Minibinder edits against D,D-heptose 1,7-bisphosphate phosphatase

The binder covers a patch of loops and short helices on D,D-heptose 1,7-bisphosphate phosphatase from Bacillota, where aromatic side chains lie beside charged ones. It is a 72-residue helical minibinder that meets this surface mainly through its third helix. All structures and binding effects described here are computed, not measured.

Target sequence: MNIQAVFIDRDGTIGGSDKVIYPGEFELFPYVAESVQLLKKSGILICSFTNQPGISKGESTFQRFETELKDFGFDKIYLCPHQHNEGCICRKPSPAMLENAAKENSLDLKKCVVIGDRWTDMLAADEVGCIKILVKTGSGKETFDKYKNNGFFGRWEEVKPDYVAEDLNEAVKWLMATL

Starting binder sequence: NDDKEEAERRFASAFRQLGRLARSSAEGRELLRRLRDLYREFEANADDEGFLRRLDDDLTMFEVAIAEVAAQ

The two are predicted to dock like this:
Amino acid sequence: MNIQAVFIDRDGTIGGSDKVIYPGEFELFPYVAESVQLLKKSGILICSFTNQPGISKGESTFQRFETELKDFGFDKIYLCPHQHNEGCICRKPSPAMLENAAKENSLDLKKCVVIGDRWTDMLAADEVGCIKILVKTGSGKETFDKYKNNGFFGRWEEVKPDYVAEDLNEAVKWLMATL
Amino acid sequence: NDDKEEAERRFASAFRQLGRLARSSAEGRELLRRLRDLYREFEANADDEGFLRRLDDDLTMFEVAIAEVAAQ
Repeated sequence: MNIQAVFIDRDGTIGGSDKVIYPGEFELFPYVAESVQLLKKSGILICSFTNQPGISKGESTFQRFETELKDFGFDKIYLCPHQHNEGCICRKPSPAMLENAAKENSLDLKKCVVIGDRWTDMLAADEVGCIKILVKTGSGKETFDKYKNNGFFGRWEEVKPDYVAEDLNEAVKWLMATL
Repeated sequence: NDDKEEAERRFASAFRQLGRLARSSAEGRELLRRLRDLYREFEANADDEGFLRRLDDDLTMFEVAIAEVAAQ
């Protein structure tokens, strides 16, 4: 019932595509502003939750992503700027960004929601007991098809979304209905 | 490019580990079969930046699964 925060992926979840699109060219899906406002009216902390290796490559900056996401209505910005080869601890499917957010904002992660289009979102969320919503925008239809067709294995196949939504709007409406 | 070269290094490491595990593990043999399929897909799409970004998820899945099988 009492949801404290939602962690929302950027690419393919709130806009853009499965390709890399940096601030300045990134466009929200039409319904995202309304979805964010519904969450704000409920007093839910709205956090980003995104891997952005373009920052360590020098192709964009943390500040540009932070400004963009705050303009979209996000309250807190959690983002990993690293490429895989940097050996960082924050890159999804690591739950470290979720754990840091919980510490910084006094959250119980079992009362938090992760919304994303990739299985790495589901894995990070599952590791720390967040509610898991998979959206079918961006890469999400491919992710869902892989889930349904036994395309994951080992620990990855043991994870299940709590809800599978067509898009962020449906995900947020489902969440509001279960509060 | 750097992303393609990094993917090649990750595949090479995974193939080395699975080549060893497959000799004594059915799980290792199945993982090796799946990794070969993924590598073929990579060869066909290695210049697609969107594909390379999604490939990271798949390679991460294999790396975790390999570590789990190796710990048995």

Each round edits the parent, meaning the best design so far, and is compared with it. All edits are in the binder.

Round 1. Consider Arg53Lys, in helix 3. Relative to the parent, predicted affinity is essentially neither raised nor lowered. The arginine packs against target Asp18 and hydrogen-bonds to its backbone, but lies near the like charge of target Arg118. Lysine keeps the packing, loses that bond and makes a backbone hydrogen bond with Arg118, while binder Glu6 loses its bond to target His84. The arginine seems replaceable, and the parent stays.

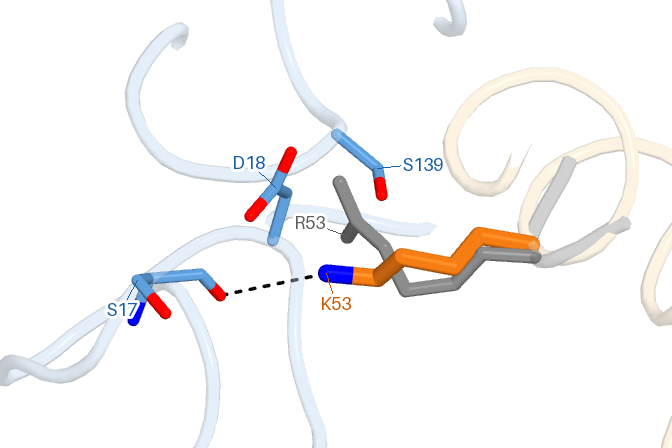
Arg53Lys near target Ser17, Asp18 and Ser139, with the old binder laid onto the new pose, the old side chain gray, the new one orange and target residues blue. These views use one predicted model apiece and draw its polar contacts as dashes; a bond that most other predictions lack is treated as absent in the text.

Round 2. Should Met61Tyr be adopted, the target is predicted to be held more weakly. Methionine, in helix 3, packs against target Phe152 and Trp156. The variant cannot be placed reliably, so its contacts are unknown. A rigid ring may fit poorly where a flexible chain can bend around the aromatics. The edit is dropped.

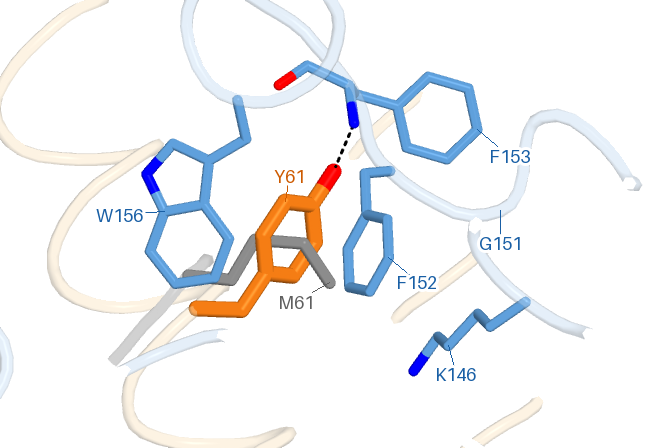
Met61Tyr with target Lys146, Phe152, Phe153 and Trp156.

Round 3. By the model's reckoning, Leu31Phe + Arg53Val + Thr60Ala binds about as well as the parent. In helix 2, phenylalanine rests on target Phe153 as leucine does. Val53 still touches target Asp18 and makes a backbone bond with Arg118, and position 60 moves its packing from target Pro93 to Trp156. Binder Asp56 gains a salt bridge to target Arg118, while binder Glu68 loses one to target Arg155. Gains and losses may cancel, and none of the edits is kept.

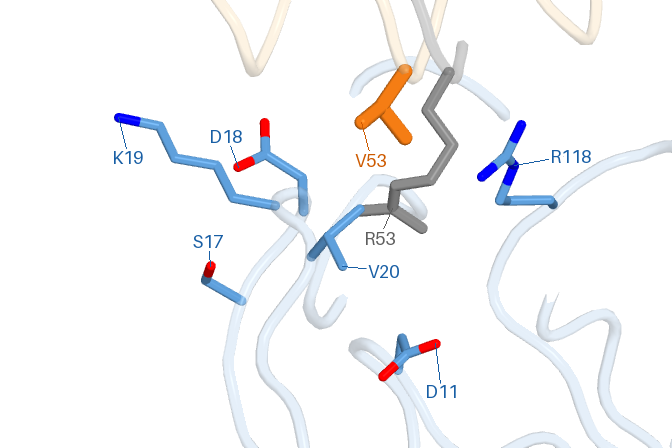
Arg53Val with target Asp18, Lys19, Val20 and Arg118.

Round 4. Given Arg54Asn, in helix 3, the variant is expected to roughly equal the parent in binding. Arginine forms a salt bridge with target Glu142, which neutral asparagine cannot do. That hints that the bridge is dispensable, although the variant's pose is too uncertain to show why. Arg54 remains.

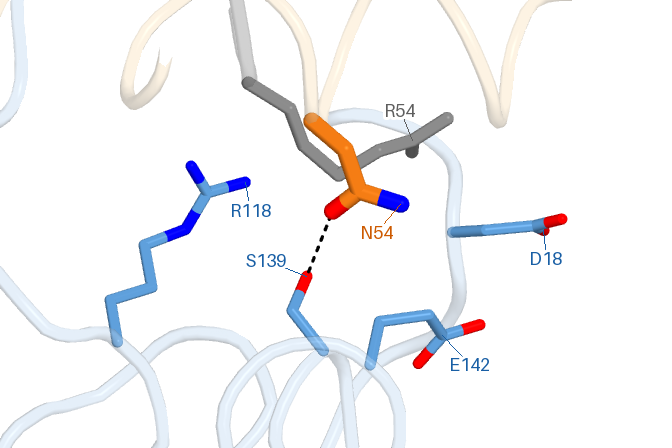
Arg54Asn with target Asp18, Arg118, Ser139 and Glu142.

Round 5. For Asp3Thr + Asp56Glu, the computed effect on binding is close to null. Threonine, in helix 1, gives up the salt bridge to target Lys57 and finds no lasting partner. In helix 3, Asp56 pairs with target Arg91, whereas the longer glutamate only grazes Arg91 and Arg118. Binder Glu6 also loses its bond to target His84. The contacts do not explain why these losses cost so little. The parent is unchanged.

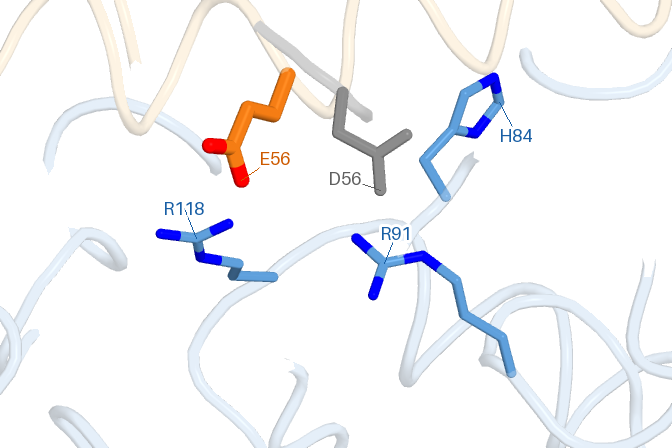
Asp56Glu with target His84, Arg91 and Arg118.

Round 6. The model's output for Arg34Met + Met61His is impaired binding. In the parent, Arg34 of helix 2 lies against target Phe153, and Met61 against Phe152 and Trp156. No dependable pose emerges for the variant. A second ring at 61 fits the suspicion raised by tyrosine, but losing Arg34 could also be responsible. Both edits are set aside.

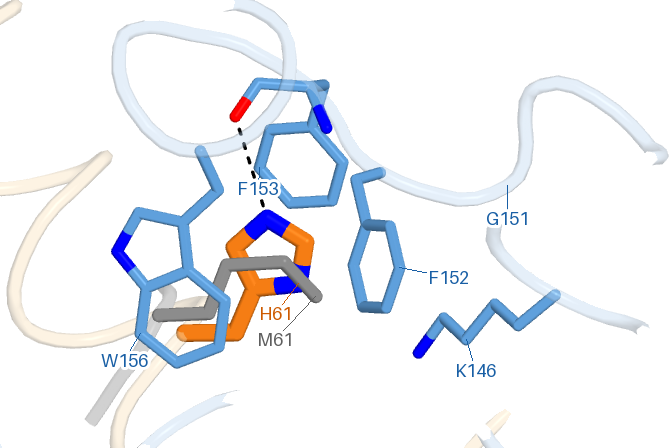
Met61His with target Lys146, Phe152, Phe153 and Trp156.

Round 7. Consider Met61Glu. Predicted affinity is raised over the parent's. Glutamate keeps methionine's packing on target Phe152 and Trp156 and extends it to Phe153. It also forms a salt bridge with target Lys146 and a hydrogen bond to the Phe153 backbone. The likely advantage is that a slim, flexible stem lies along the rings while the charged tip reaches polar partners. This variant becomes the parent.

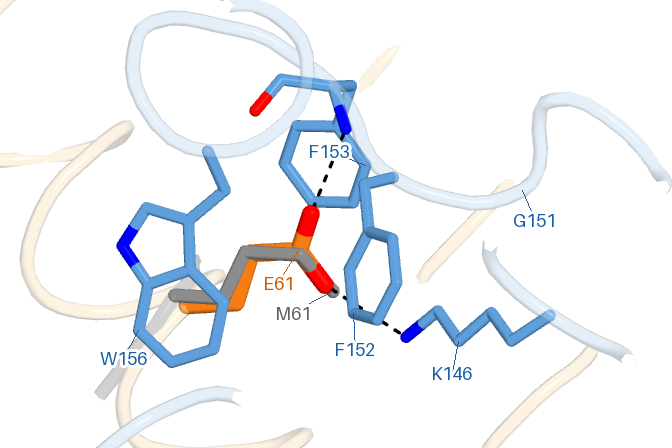
Met61Glu with target Lys146, Phe152, Phe153 and Trp156.

Round 8. Should Asp56Ile + Asp57Ile + Thr60Ala be adopted, the modelled hold on the target becomes far weaker. In the parent, these helix 3 aspartates pair with target Arg91 and Arg118 respectively, and Thr60 packs on Pro93 and Trp156. The variant's position is unresolved. Ala60 was tolerated in round 3, so suspicion falls on putting hydrophobic side chains opposite the arginines, though no edit is isolated. The parent stays.

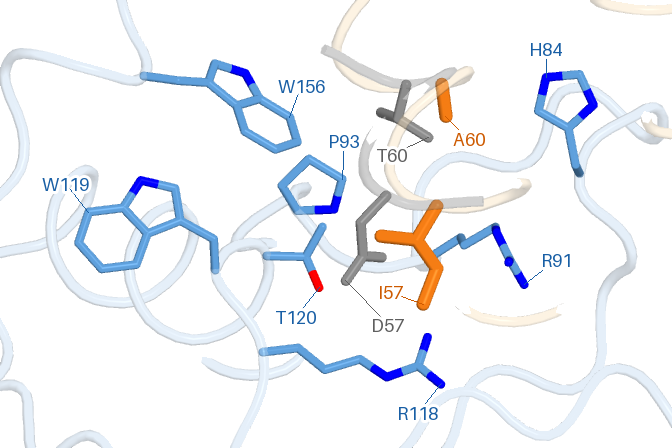
Asp57Ile + Thr60Ala with target Arg91, Pro93, Arg118 and Trp156, the variant laid onto the earlier design's pose.

Round 9. By the model's reckoning, Asp57Gln is about as good a binder as the parent. The salt bridge and packing with target Arg118 give way to packing on target Trp119 and a hydrogen bond to its backbone. A neutral polar residue can apparently make up for the lost charge here. Asp57 is retained.

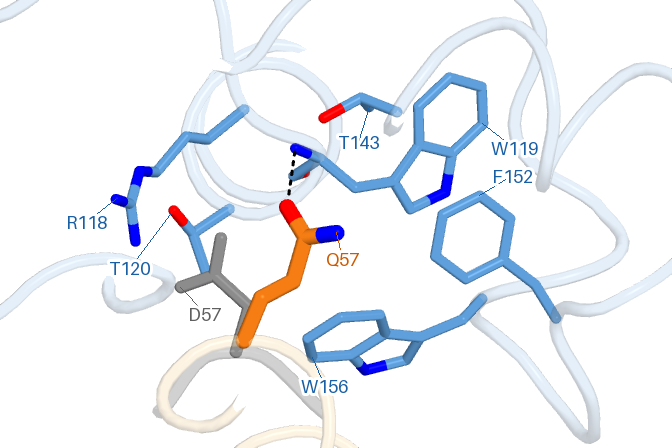
Asp57Gln with target Arg118, Trp119 and Thr120.

Round 10. Given Leu31Gln, the variant is expected to fall far short of the parent in binding. Leucine packs on target Phe153, and with glutamine the model settles on no trustworthy arrangement. Since phenylalanine was tolerated in round 3, the position probably needs a hydrophobic side chain, whether to cover Phe153 or to support the binder's own fold. Leu31 stays.

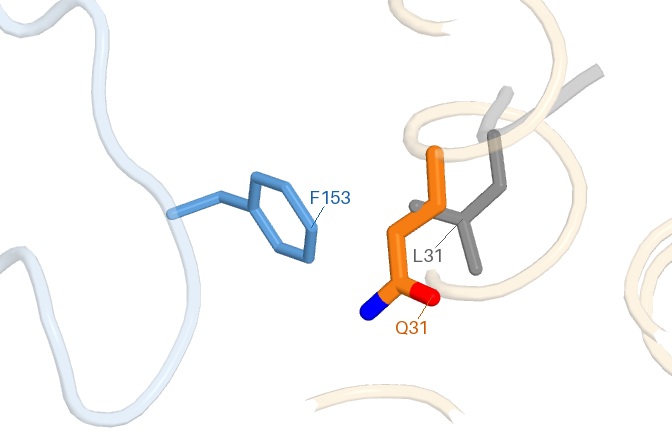
Leu31Gln with target Phe153.

Round 11. For Val64Asp, in helix 3, the computed effect on binding is strongly favorable. Valine only brushes target Trp156. Aspartate hydrogen-bonds to it and forms a salt bridge with target Arg155, although binder Asp57 stops packing on target Arg118. A short acidic side chain seems well matched to the neighboring indole and guanidinium groups, both hydrogen-bond donors. The edit is carried forward.

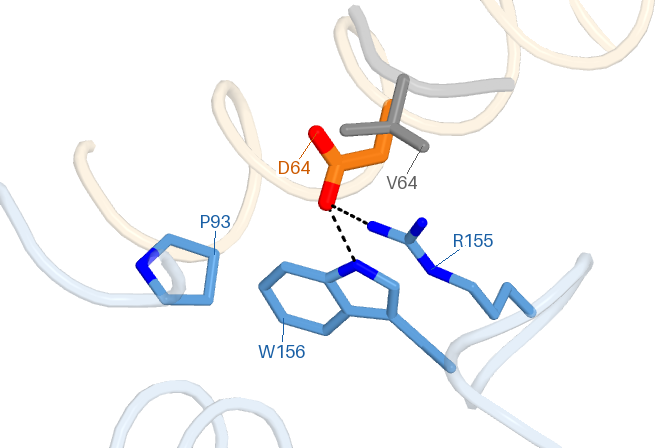
Val64Asp with target Pro93, Arg155 and Trp156.

Round 12. The model's output for Arg36Glu + Arg53Glu + Glu61Met is improved binding. Position 36, in helix 2, has no stable target contact before or after. Glu53 gives up arginine's hydrogen bonds to the backbone of target Ser17, Asp18 and Lys19, but replaces the like-charge encounter with target Arg118 by a salt bridge. Met61 keeps the aromatic packing and loses glutamate's polar contacts. The charge reversal at 53 is a plausible source of the gain, since lysine and valine brought none, but it is not tested alone. All three edits enter the parent.

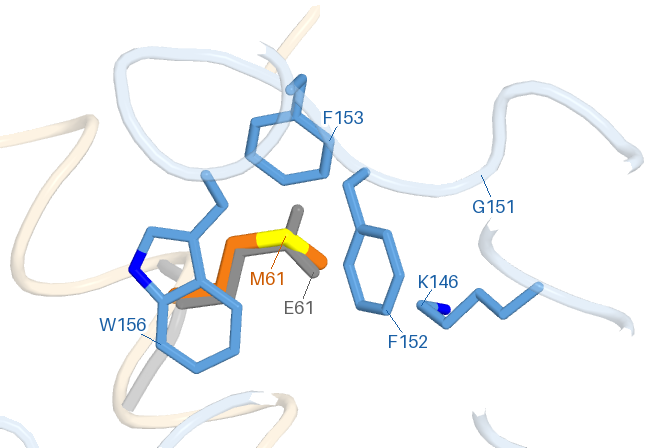
Glu61Met with target Lys146, Phe152, Phe153 and Trp156.

Round 13. Consider Glu6Gln + Glu68Leu. Predicted affinity stays about level with the parent's. In helix 1, Glu6 hydrogen-bonds to target His84 and packs on Asn85, whereas glutamine only skims that loop. Near the end of helix 3, leucine loses the packing and backbone hydrogen bond that Glu68 makes with target Arg155. These outlying contacts appear to contribute little, and neither edit is kept.

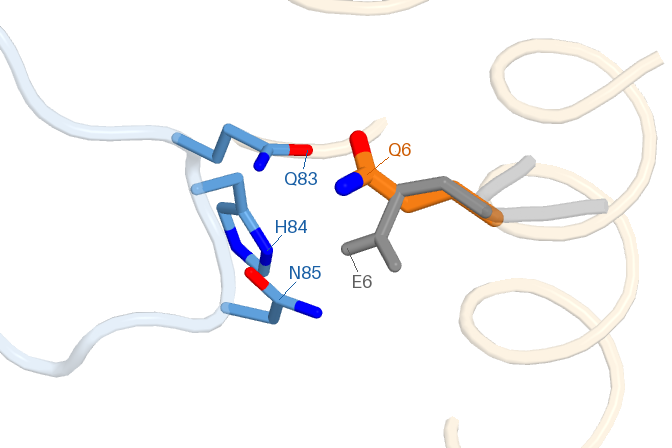
Glu6Gln with target Gln83, His84 and Asn85.

Round 14. Should Met61Glu + Glu63Asp be adopted, the target is predicted to be held more tightly. Glu61 regains the salt bridge to target Lys146 and the bond to the Phe153 backbone, while keeping the aromatic packing. Also in helix 3, the shorter Asp63 loses a hydrogen bond to target His84 and hardly reaches it. Binder Arg54 gains packing on target Ser139. Round 7 points to Glu61 as the likelier contributor, and the effect of Asp63 is unknown. Both pass into the parent.

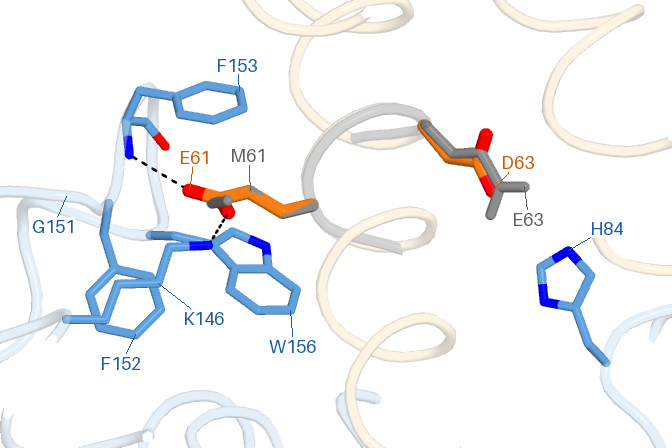
Met61Glu + Glu63Asp with target His84, Lys146, Phe152, Phe153 and Trp156.

Round 15. By the model's reckoning, Glu6Gln + Arg34Asn + Asp64Phe is a weaker binder than the parent. Position 6 is marginal with either residue, and Asn34 loses arginine's packing on target Phe153. Phe64 packs on target Pro93, Leu123 and Trp156 but forfeits the Arg155 salt bridge and Trp156 hydrogen bond. Round 11 suggests that these polar contacts are worth more than the added packing, though the change at 34 may share the cost. The parent stays.

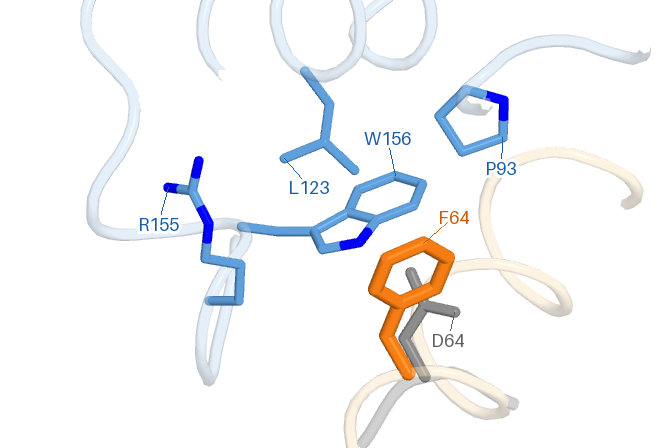
Asp64Phe with target Pro93, Leu123, Arg155 and Trp156.

The best design is the one from round 14, which differs from the start by Arg36Glu + Arg53Glu + Met61Glu + Glu63Asp + Val64Asp. It is predicted to bind far better than the start, and its interface is modelled with confidence.

Final binder sequence: NDDKEEAERRFASAFRQLGRLARSSAEGRELLRRLEDLYREFEANADDEGFLERLDDDLTEFDDAIAEVAAQ

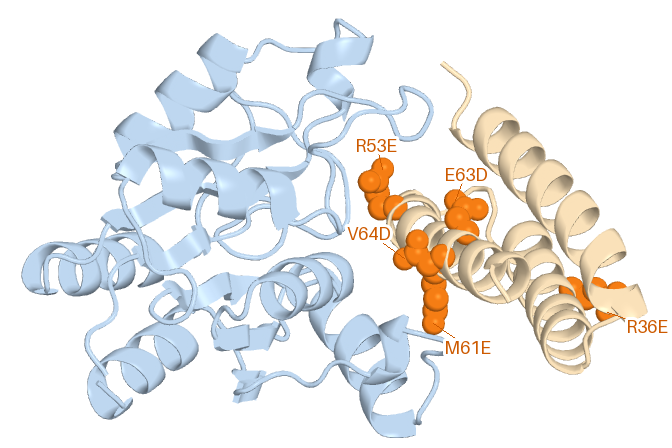
The whole final complex, with the target pale blue, the binder pale orange and side chains that differ from the start as orange spheres.

Against this target, the predictions favor an acidic face on helix 3, backed by packing from helix 2 on target Phe153. The clearest preferences, each supported by a lone edit, are binder Asp64 facing target Arg155 and Trp156, binder Glu61 reaching across the aromatics to target Lys146, and a hydrophobic residue at binder position 31.

With less certainty, they favor acidic or polar side chains at binder positions 56 and 57, opposite target Arg91 and Arg118, and keeping binder Arg34 against target Phe153. Binder Glu53 also belongs to an improved design, although the final model shows it packing on target Val20 and making a backbone bond with Arg118, without the salt bridge. Binder positions 3, 6, 54 and 68 look more forgiving.

The predictions argue against a ring at binder position 61, glutamine at 31, hydrophobic residues at both 56 and 57, and trading the charge at 64 for bulk.